# A nanobody against a PepSY domain-containing protein

Our target is a PepSY domain-containing protein from Pseudomonadota: MALAAVWAAASGLAGFLSLQTANAATPATRNCTMDAIKQSICIYEAILADVDKNYPMRGGGGIGRIVQNSTTSYSIYILQEEREDVRKYTVQVDPKGKVTILSVTEETITH

Our starting nanobody, numbered sequentially along its chain, is: QVQLVESGGGLVQAGGSLTLSCVASGRTISTYGMGWFRQAPGKEREFVAAITAGLGVTNYADSVKGRFTISRDDAKNTVYLQMNSLKPEETAVYYCAANDRGYIVTKSRDYDYWGQGTQVTVSS

Structure prediction before any mutation:
Amino acid sequence: MALAAVWAAASGLAGFLSLQTANAATPATRNCTMDAIKQSICIYEAILADVDKNYPMRGGGGIGRIVQNSTTSYSIYILQEEREDVRKYTVQVDPKGKVTILSVTEETITH
Amino acid sequence: QVQLVESGGGLVQAGGSLTLSCVASGRTISTYGMGWFRQAPGKEREFVAAITAGLGVTNYADSVKGRFTISRDDAKNTVYLQMNSLKPEETAVYYCAANDRGYIVTKSRDYDYWGQGTQVTVSS
């Protein structure tokens, strides 16, 4: 547990103190299979992390819209100057709620 | 980095079968998404099949569904393409490719590592 070792060394981090970290509580673990809204949130988290890591363009208007194509397919529209890049994700959610990205396709819509 | 070497190509009669192998070296491919592409003379490189890391979910070009099977053996650091019921129009150089994201992508530009290719010739 890096937190326990970091707790001993955490005197220099705001909001990261040994016993006082109980007061800055760890975010609750999300049950991604509990209902459709929670599942969608877990899928968005996985997909958006992939956009952040793997979509190279840092300028432009950011993510303009997210379209749910099906329960396991989502399209992320990223606004650029005079175009949109569309990343279409297909995911799987296992019975434990783990989200795995299965495929990503990308196309460009010029304006 | 990752080096990919294809083998198993050759001359086969229409209706015949071949198994292509792609042996990786340099790094294990267990976390890589793997794909097969082909290129006939004068044509663009075309997606054939892909397989995810981990789960082993597969995707195929429509023209090969039901006849081709992609598989992987991570212990041998190898990816296979079983090709059955081959047609003359499937004559091409076949390439193995890898991406470090682990999921399926179908465009050649989304693959980071490529083999040198193996020739498959299907005679009528």
């Amino acid at each position: 547990m890096a937190l326990a070792a970091v707790w001993a060394a955490a005197s220099g981090l705001a909001g990261f103190l040994s016993l006082q970290t109980a007061n800055a509580a760890t975010p609750a673990t999300r049950n991604c299979t509990m209902d459709a809204i929670k599942q969608s949130i877990c899928i968005y988290e996985a997909i958006l992390a992939d956009v952040d890591k793997n979509y190279p363009m840092r300028g432009g208007g950011g993510i303009g819209r997210i379209v749910q194509n099906s329960t396991t397919s989502y399209s992320i529209y990223i606004l650029q100057e005079e175009r949109e890049d569309v990343r279409k994700y297909t995911v799987q959610v296992d019975p434990k709620g783990k989200v795995t990205i299965l495929s990503v396709t990308e196309e460009t819509i010029t304006h | 980095q990752v080096q990919l070497v294809e083998s198993g190509g050759g001359l086969v009669q229409a209706g015949g079968s071949l198994t292509l192998s792609c042996v990786a070296s340099g790094r294990t491919i267990s976390t890589y998404g793997m794909g097969w592409f082909r290129q006939a003379p004068g044509k663009e490189r075309e997606f054939v099949a892909a397989i995810t890391a981990g789960l082993g979910v597969t995707n195929y070009a429509d023209s090969v569904k039901g006849r081709f099977t992609i598989s992987r053996d991570d212990a041998k650091n190898t990816v296979y393409l079983q090709m059955n019921s081959l047609k003359p129009e499937e004559t091409a150089v076949y390439y193995c490719a890898a991406n470090d994201r682990g999921y399926i992508v179908t465009k050649s530009r989304d693959y980071d590592y490529w083999g040198q290719g193996t020739q498959v010739t299907v005679s009528s």

Every structure and every effect on binding here comes from computation, and none has been measured.

## CDR2 and CDR3 along the target strand

We begin with L55->H in CDR2, where the leucine rests against target T100. Predicted affinity is lower, and the starting design remains our reference. The variant has no reliable placement on the target; perhaps a polar ring is a poor substitute for leucine against threonine's methyl group.

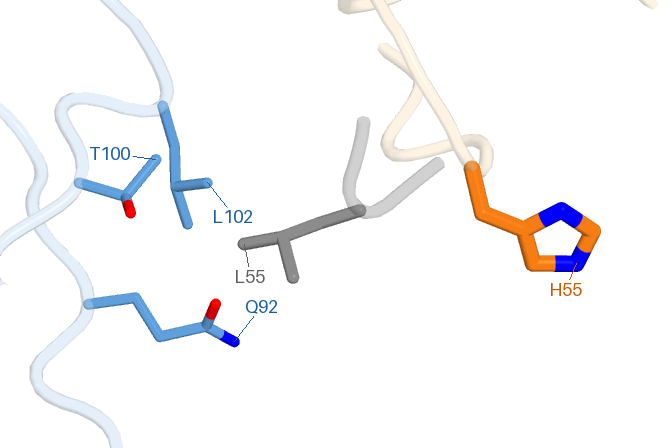
L55->H near target Q92, T100 and L102, with the old side chain gray, the new one orange and target residues blue. Only one of the repeated predictions is pictured each time, with dashes for its possible hydrogen bonds; the text goes by what most predictions agree on, which may be fewer bonds.

Now take V105->L/K107->E in CDR3. The valine only grazes target V104, while the lysine hydrogen-bonds to the backbone of target E106. The result is a large predicted loss, with no dependable docking. Placing a negative charge beside a target glutamate is a plausible cause, although we cannot separate the two mutations.

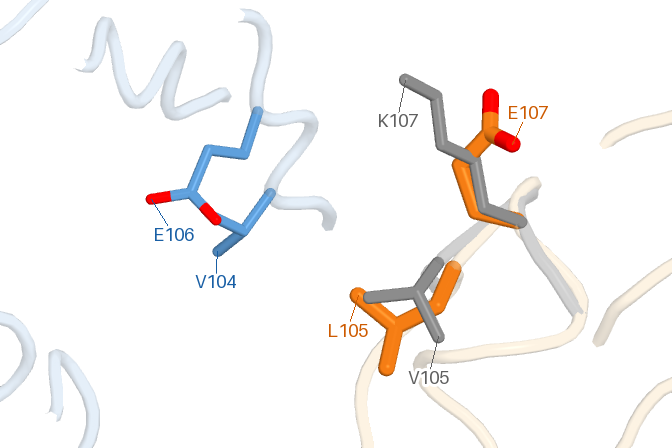
V105->L/K107->E laid onto the reference pose, near target V104 and E106.

What about K107->R, which changes that same hydrogen-bonding lysine? This is predicted to be helpful, and it becomes the reference. Arginine keeps the backbone bond and also lies against target E106. Its broad, flat guanidinium group probably offers more contact surface while preserving the positive charge.

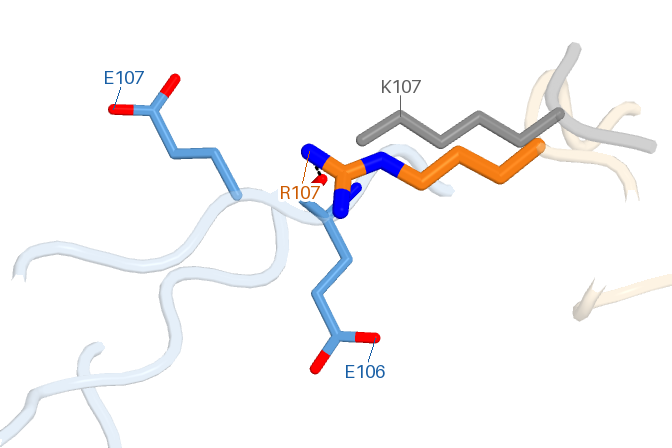
K107->R beside target E106 and E107.

Next comes T52->H/T106->L. In CDR2, T52 leans on target L102; in CDR3, T106 just brushes target T105. We get a predicted gain, and both mutations join R107 in the new reference. H52 keeps the L102 contact and adds a hydrogen bond to the backbone of target I101, while L106 settles against target T105. Binder D110 is also no longer close to the like charge of target E106. Any of these could contribute, so the credit belongs to the pair.

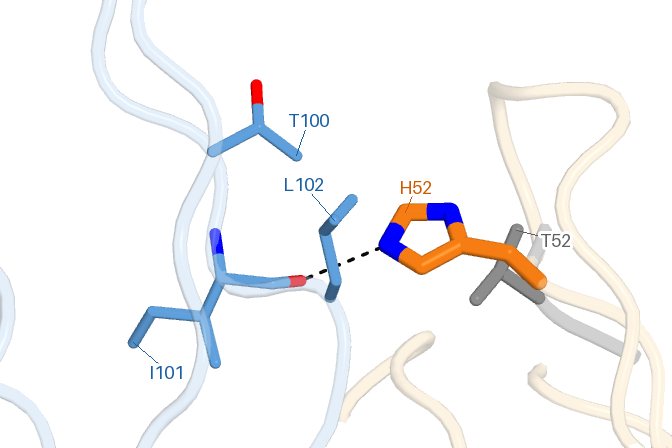
T52->H beside target T100, I101 and L102.

## CDR3 from the target helix to the strand

Consider R101->K/Y103->S. Binder R101 touches N54 on a target helix. Y103 hydrogen-bonds to D50 on that helix and lies against target D50, I101, L102 and V104. Predicted affinity is far lower, and no convincing complex forms in the model. Serine is probably too short to span helix and strand, though the lysine may share the blame.

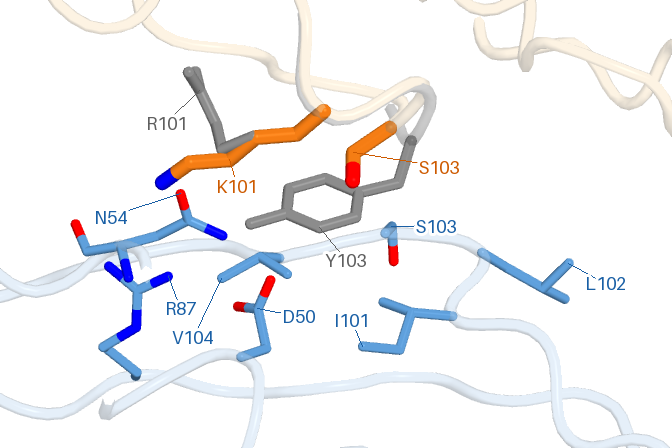
R101->K/Y103->S laid onto the reference pose, near target D50, N54, I101, L102 and V104.

With L106->D, we change the leucine that sits against target T105. This is predicted to be very damaging. The aspartate hardly reaches T105, and binder L55 loses its contact with target T100. A salt bridge appears between binder R109 and target E106, but does not compensate. The site seems to prefer nonpolar bulk to a short, charged group.

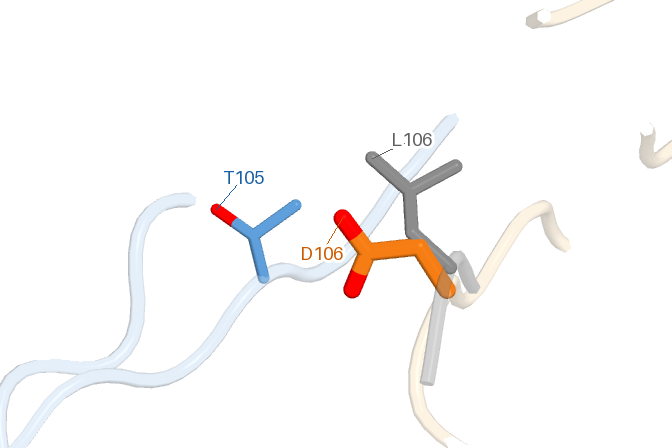
L106->D beside target T105.

In Y103->H/R109->Q, we replace both the tyrosine that reaches target D50 and an arginine with no steady target contact. A large predicted loss follows, without a trustworthy binding geometry. The tyrosine's many contacts make it the likelier cause, but this pair alone cannot tell us.

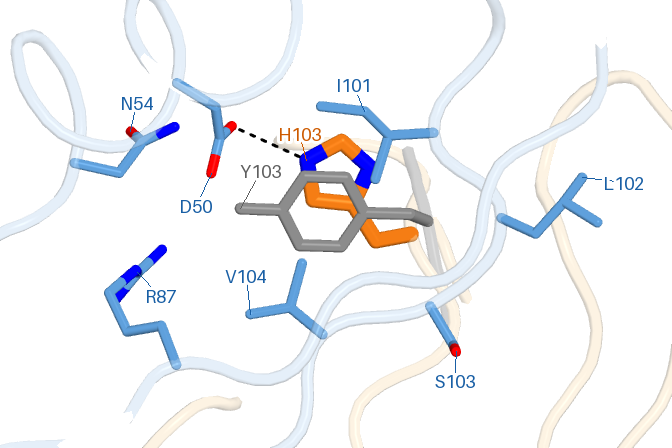
Y103->H near target D50, I101, L102 and V104.

Y103->F asks a narrower question: it keeps the ring that lies against the target strand and removes the hydroxyl. The mutation is predicted to be very harmful, leaving the placement uncertain. Since only the hydroxyl is missing, we can infer that the hydrogen bond to target D50 matters a great deal.

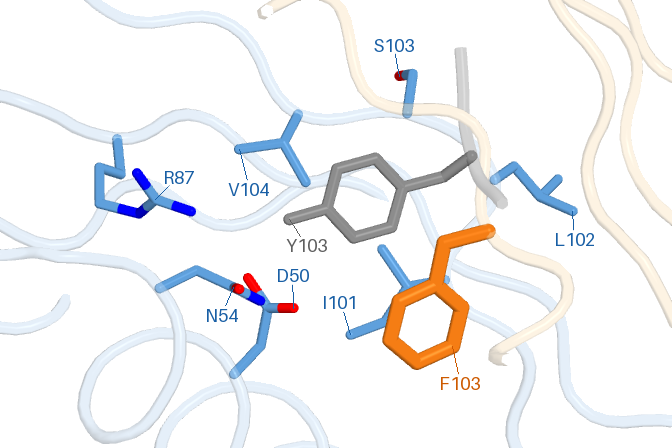
Y103->F near target D50, I101, L102 and V104.

## The edge of the target strand

Turn to H52->R/I104->R. H52 bonds to the backbone of target I101 and touches target L102. I104 pairs its backbone with target L102 and V104, as neighboring strands do in a sheet, and rests on target S103. Predicted affinity is much lower, with no settled pose. Two long, charged side chains may be hard to accommodate so close to the strand.

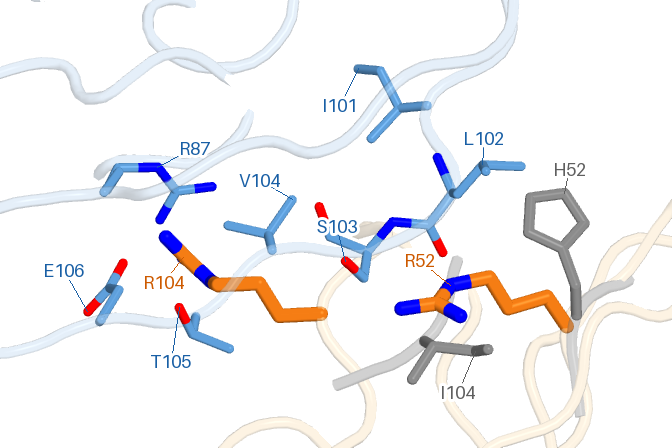
H52->R/I104->R laid onto the reference pose, near target I101, L102, S103 and V104.

Y103->T/L106->K changes the tyrosine linking target helix and strand, together with the leucine on target T105. The pair is predicted to be severely damaging, and the model cannot place it reliably. Threonine has a hydroxyl but probably lacks the reach, while lysine brings charge to a packing site.

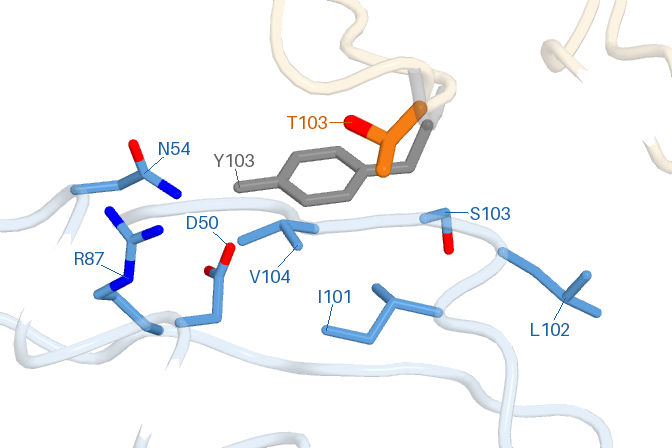
Y103->T laid onto the reference pose, near target D50, I101, L102 and V104.

Suppose we make Y103->W, putting a larger ring where tyrosine meets target D50 and the strand. Here we see a large predicted loss and no credible docking. Tryptophan can donate a hydrogen bond, but from a different position, and its bulk may not fit.

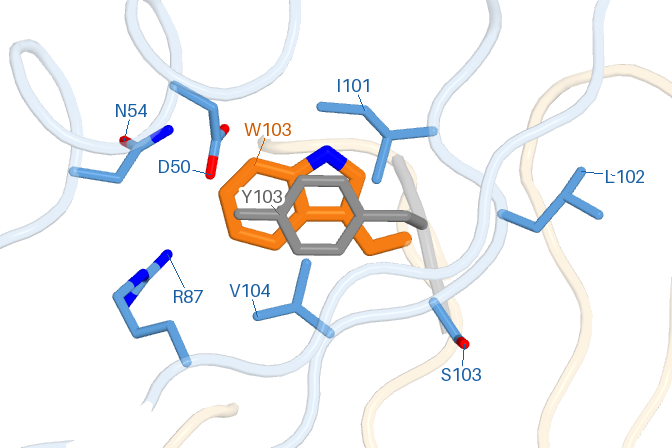
Y103->W laid onto the reference pose, near target D50, I101, L102 and V104.

L106->S returns us to the leucine against target T105. Predicted affinity is far lower. Serine makes no steady contact, and binder D110 again approaches the like charge of target E106, although binder R107 regains a hydrogen bond to that residue's backbone. Serine is neutral, so aspartate's charge need not explain the earlier result: both mutations remove leucine's packing.

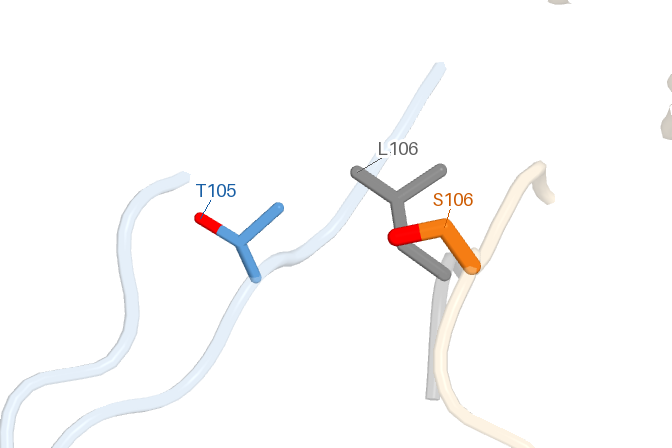
L106->S beside target T105.

## The middle of CDR3 and its CDR2 neighbors

Now we take Y103->H by itself, again replacing the hydrogen-bond partner of target D50. It is predicted to be very harmful, with no clear binding mode. So this mutation suffices for a large predicted loss without R109->Q. Histidine's smaller ring probably cannot both cover the strand and reach D50.

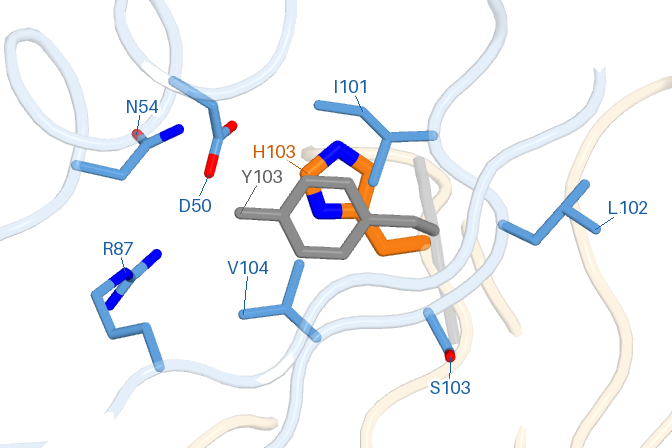
Y103->H near target D50, I101, L102 and V104.

I104->L swaps one isomer for another at the residue that pairs with the target backbone and touches target S103. The predicted loss is large, and the pose is unresolved. The contacts alone do not explain this, since leucine has the same backbone groups. Possibly isoleucine's beta branching, which favors an extended strand, holds those groups in position.

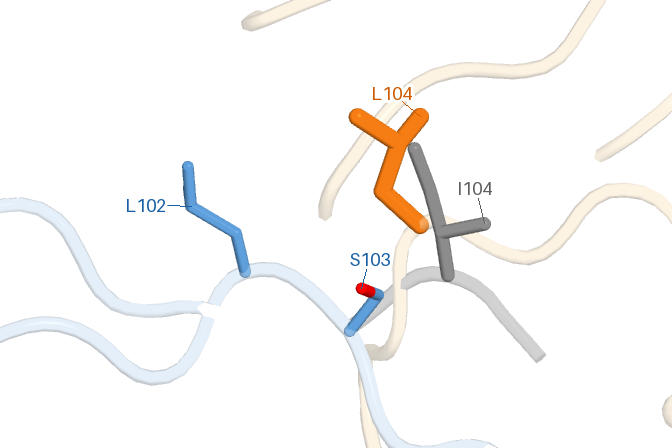
I104->L beside target L102 and S103.

R101->F/Y103->F changes the residues touching N54 and D50 on the target helix. Together they are predicted to be highly damaging, and no reliable complex emerges. Y103->F already did this alone, so we learn only that phenylalanine at binder position 101 does not rescue it.

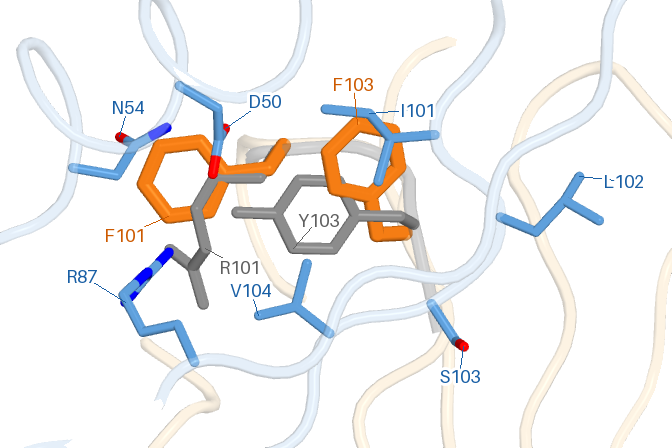
R101->F/Y103->F laid onto the reference pose, near target D50, N54, I101, L102 and V104.

For L55->H/I104->F, the original side chains rest on target T100 and S103, respectively. Predicted affinity is much lower, with the placement again in doubt. L55->H was unfavorable in the starting design, and phenylalanine adds bulk while giving up beta branching, so either could be responsible.

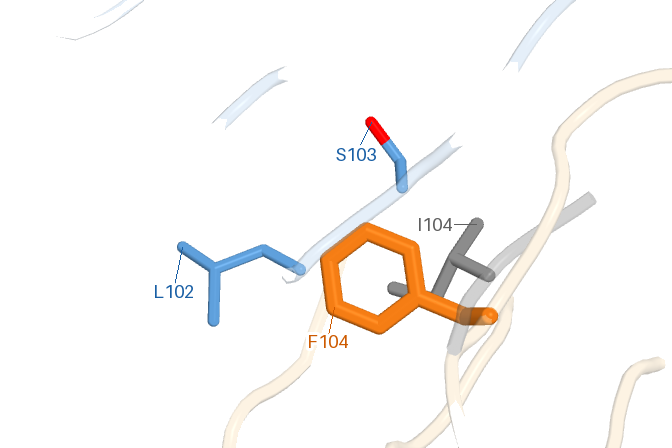
I104->F beside target L102 and S103.

H52->V/I104->L alters two residues that hydrogen-bond to the target strand, one at I101 and the other at L102 and V104. This brings a large predicted loss and no dependable pose. Valine's side chain cannot form a hydrogen bond, but I104->L is enough to account for the result.

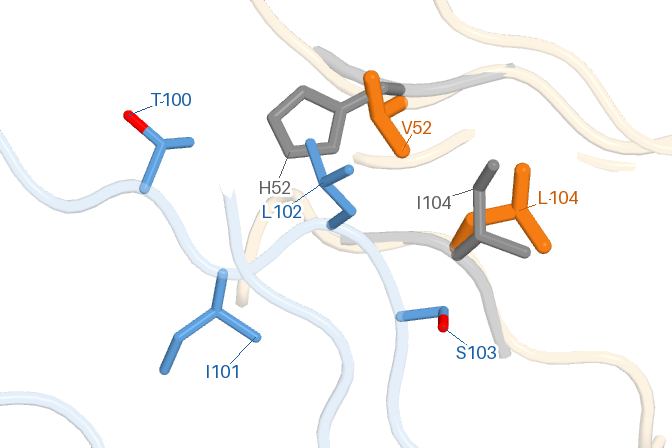
H52->V/I104->L laid onto the reference pose, near target T100, I101, L102 and S103.

With Y103->L, an aliphatic side chain replaces the tyrosine between target D50 and the strand. The change is predicted to be strongly harmful, and the nanobody finds no convincing position. Leucine is hydrophobic, but it lacks both the flat ring and the hydroxyl that this site appears to need.

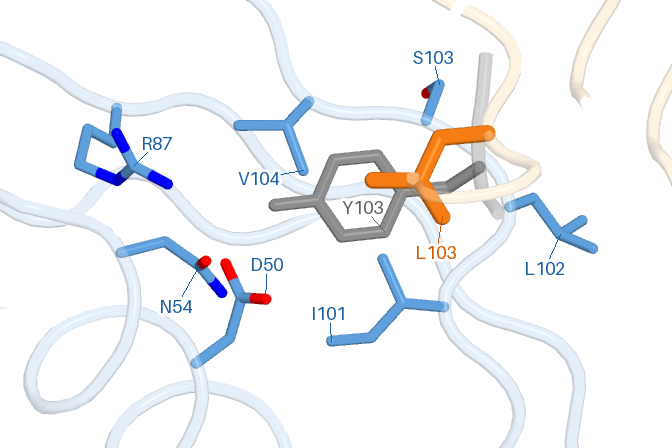
Y103->L near target D50, I101, L102 and V104.

## The interface as a whole

The best design carries T52->H/T106->L/K107->R. Its predicted affinity is far higher than that of the start, although confidence in the modelled interface is only moderate.

Here is its sequence: QVQLVESGGGLVQAGGSLTLSCVASGRTISTYGMGWFRQAPGKEREFVAAIHAGLGVTNYADSVKGRFTISRDDAKNTVYLQMNSLKPEETAVYYCAANDRGYIVLRSRDYDYWGQGTQVTVSS

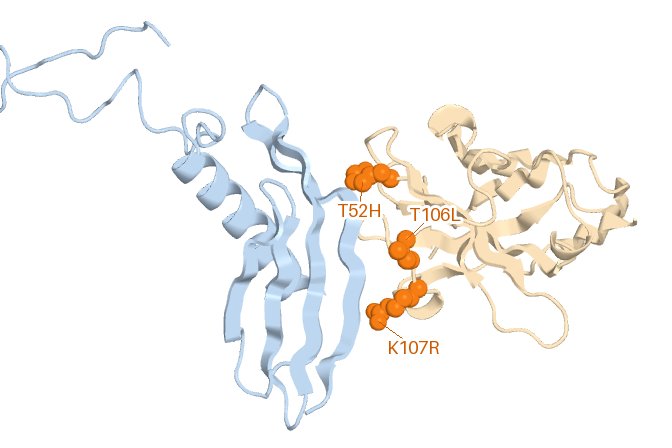
The whole complex, with the target pale blue, the binder pale orange and the side chains that differ from the start as orange spheres.

So what does this target want? The predictions favor a CDR3 that pairs with the target strand at L102 and V104, using isoleucine at binder position 104; even leucine falls short there. Beside it they favor tyrosine at 103, with its ring on the strand and its hydroxyl reaching target D50. Farther along, they favor a nonpolar leucine at 106 against target T105, and arginine at 107, which in this design forms a salt bridge with target E106.

In CDR2, the favored residues are leucine at 55 against target T100 and histidine at 52, bonding to the backbone of target I101. Binder R101 touches target N54, but neither it nor H52 was varied alone, so their individual importance is less certain.

The predictions argue against replacing binder Y103 or I104, against histidine at 55, against short polar residues at 106 and, more tentatively, against negative charge near target E106.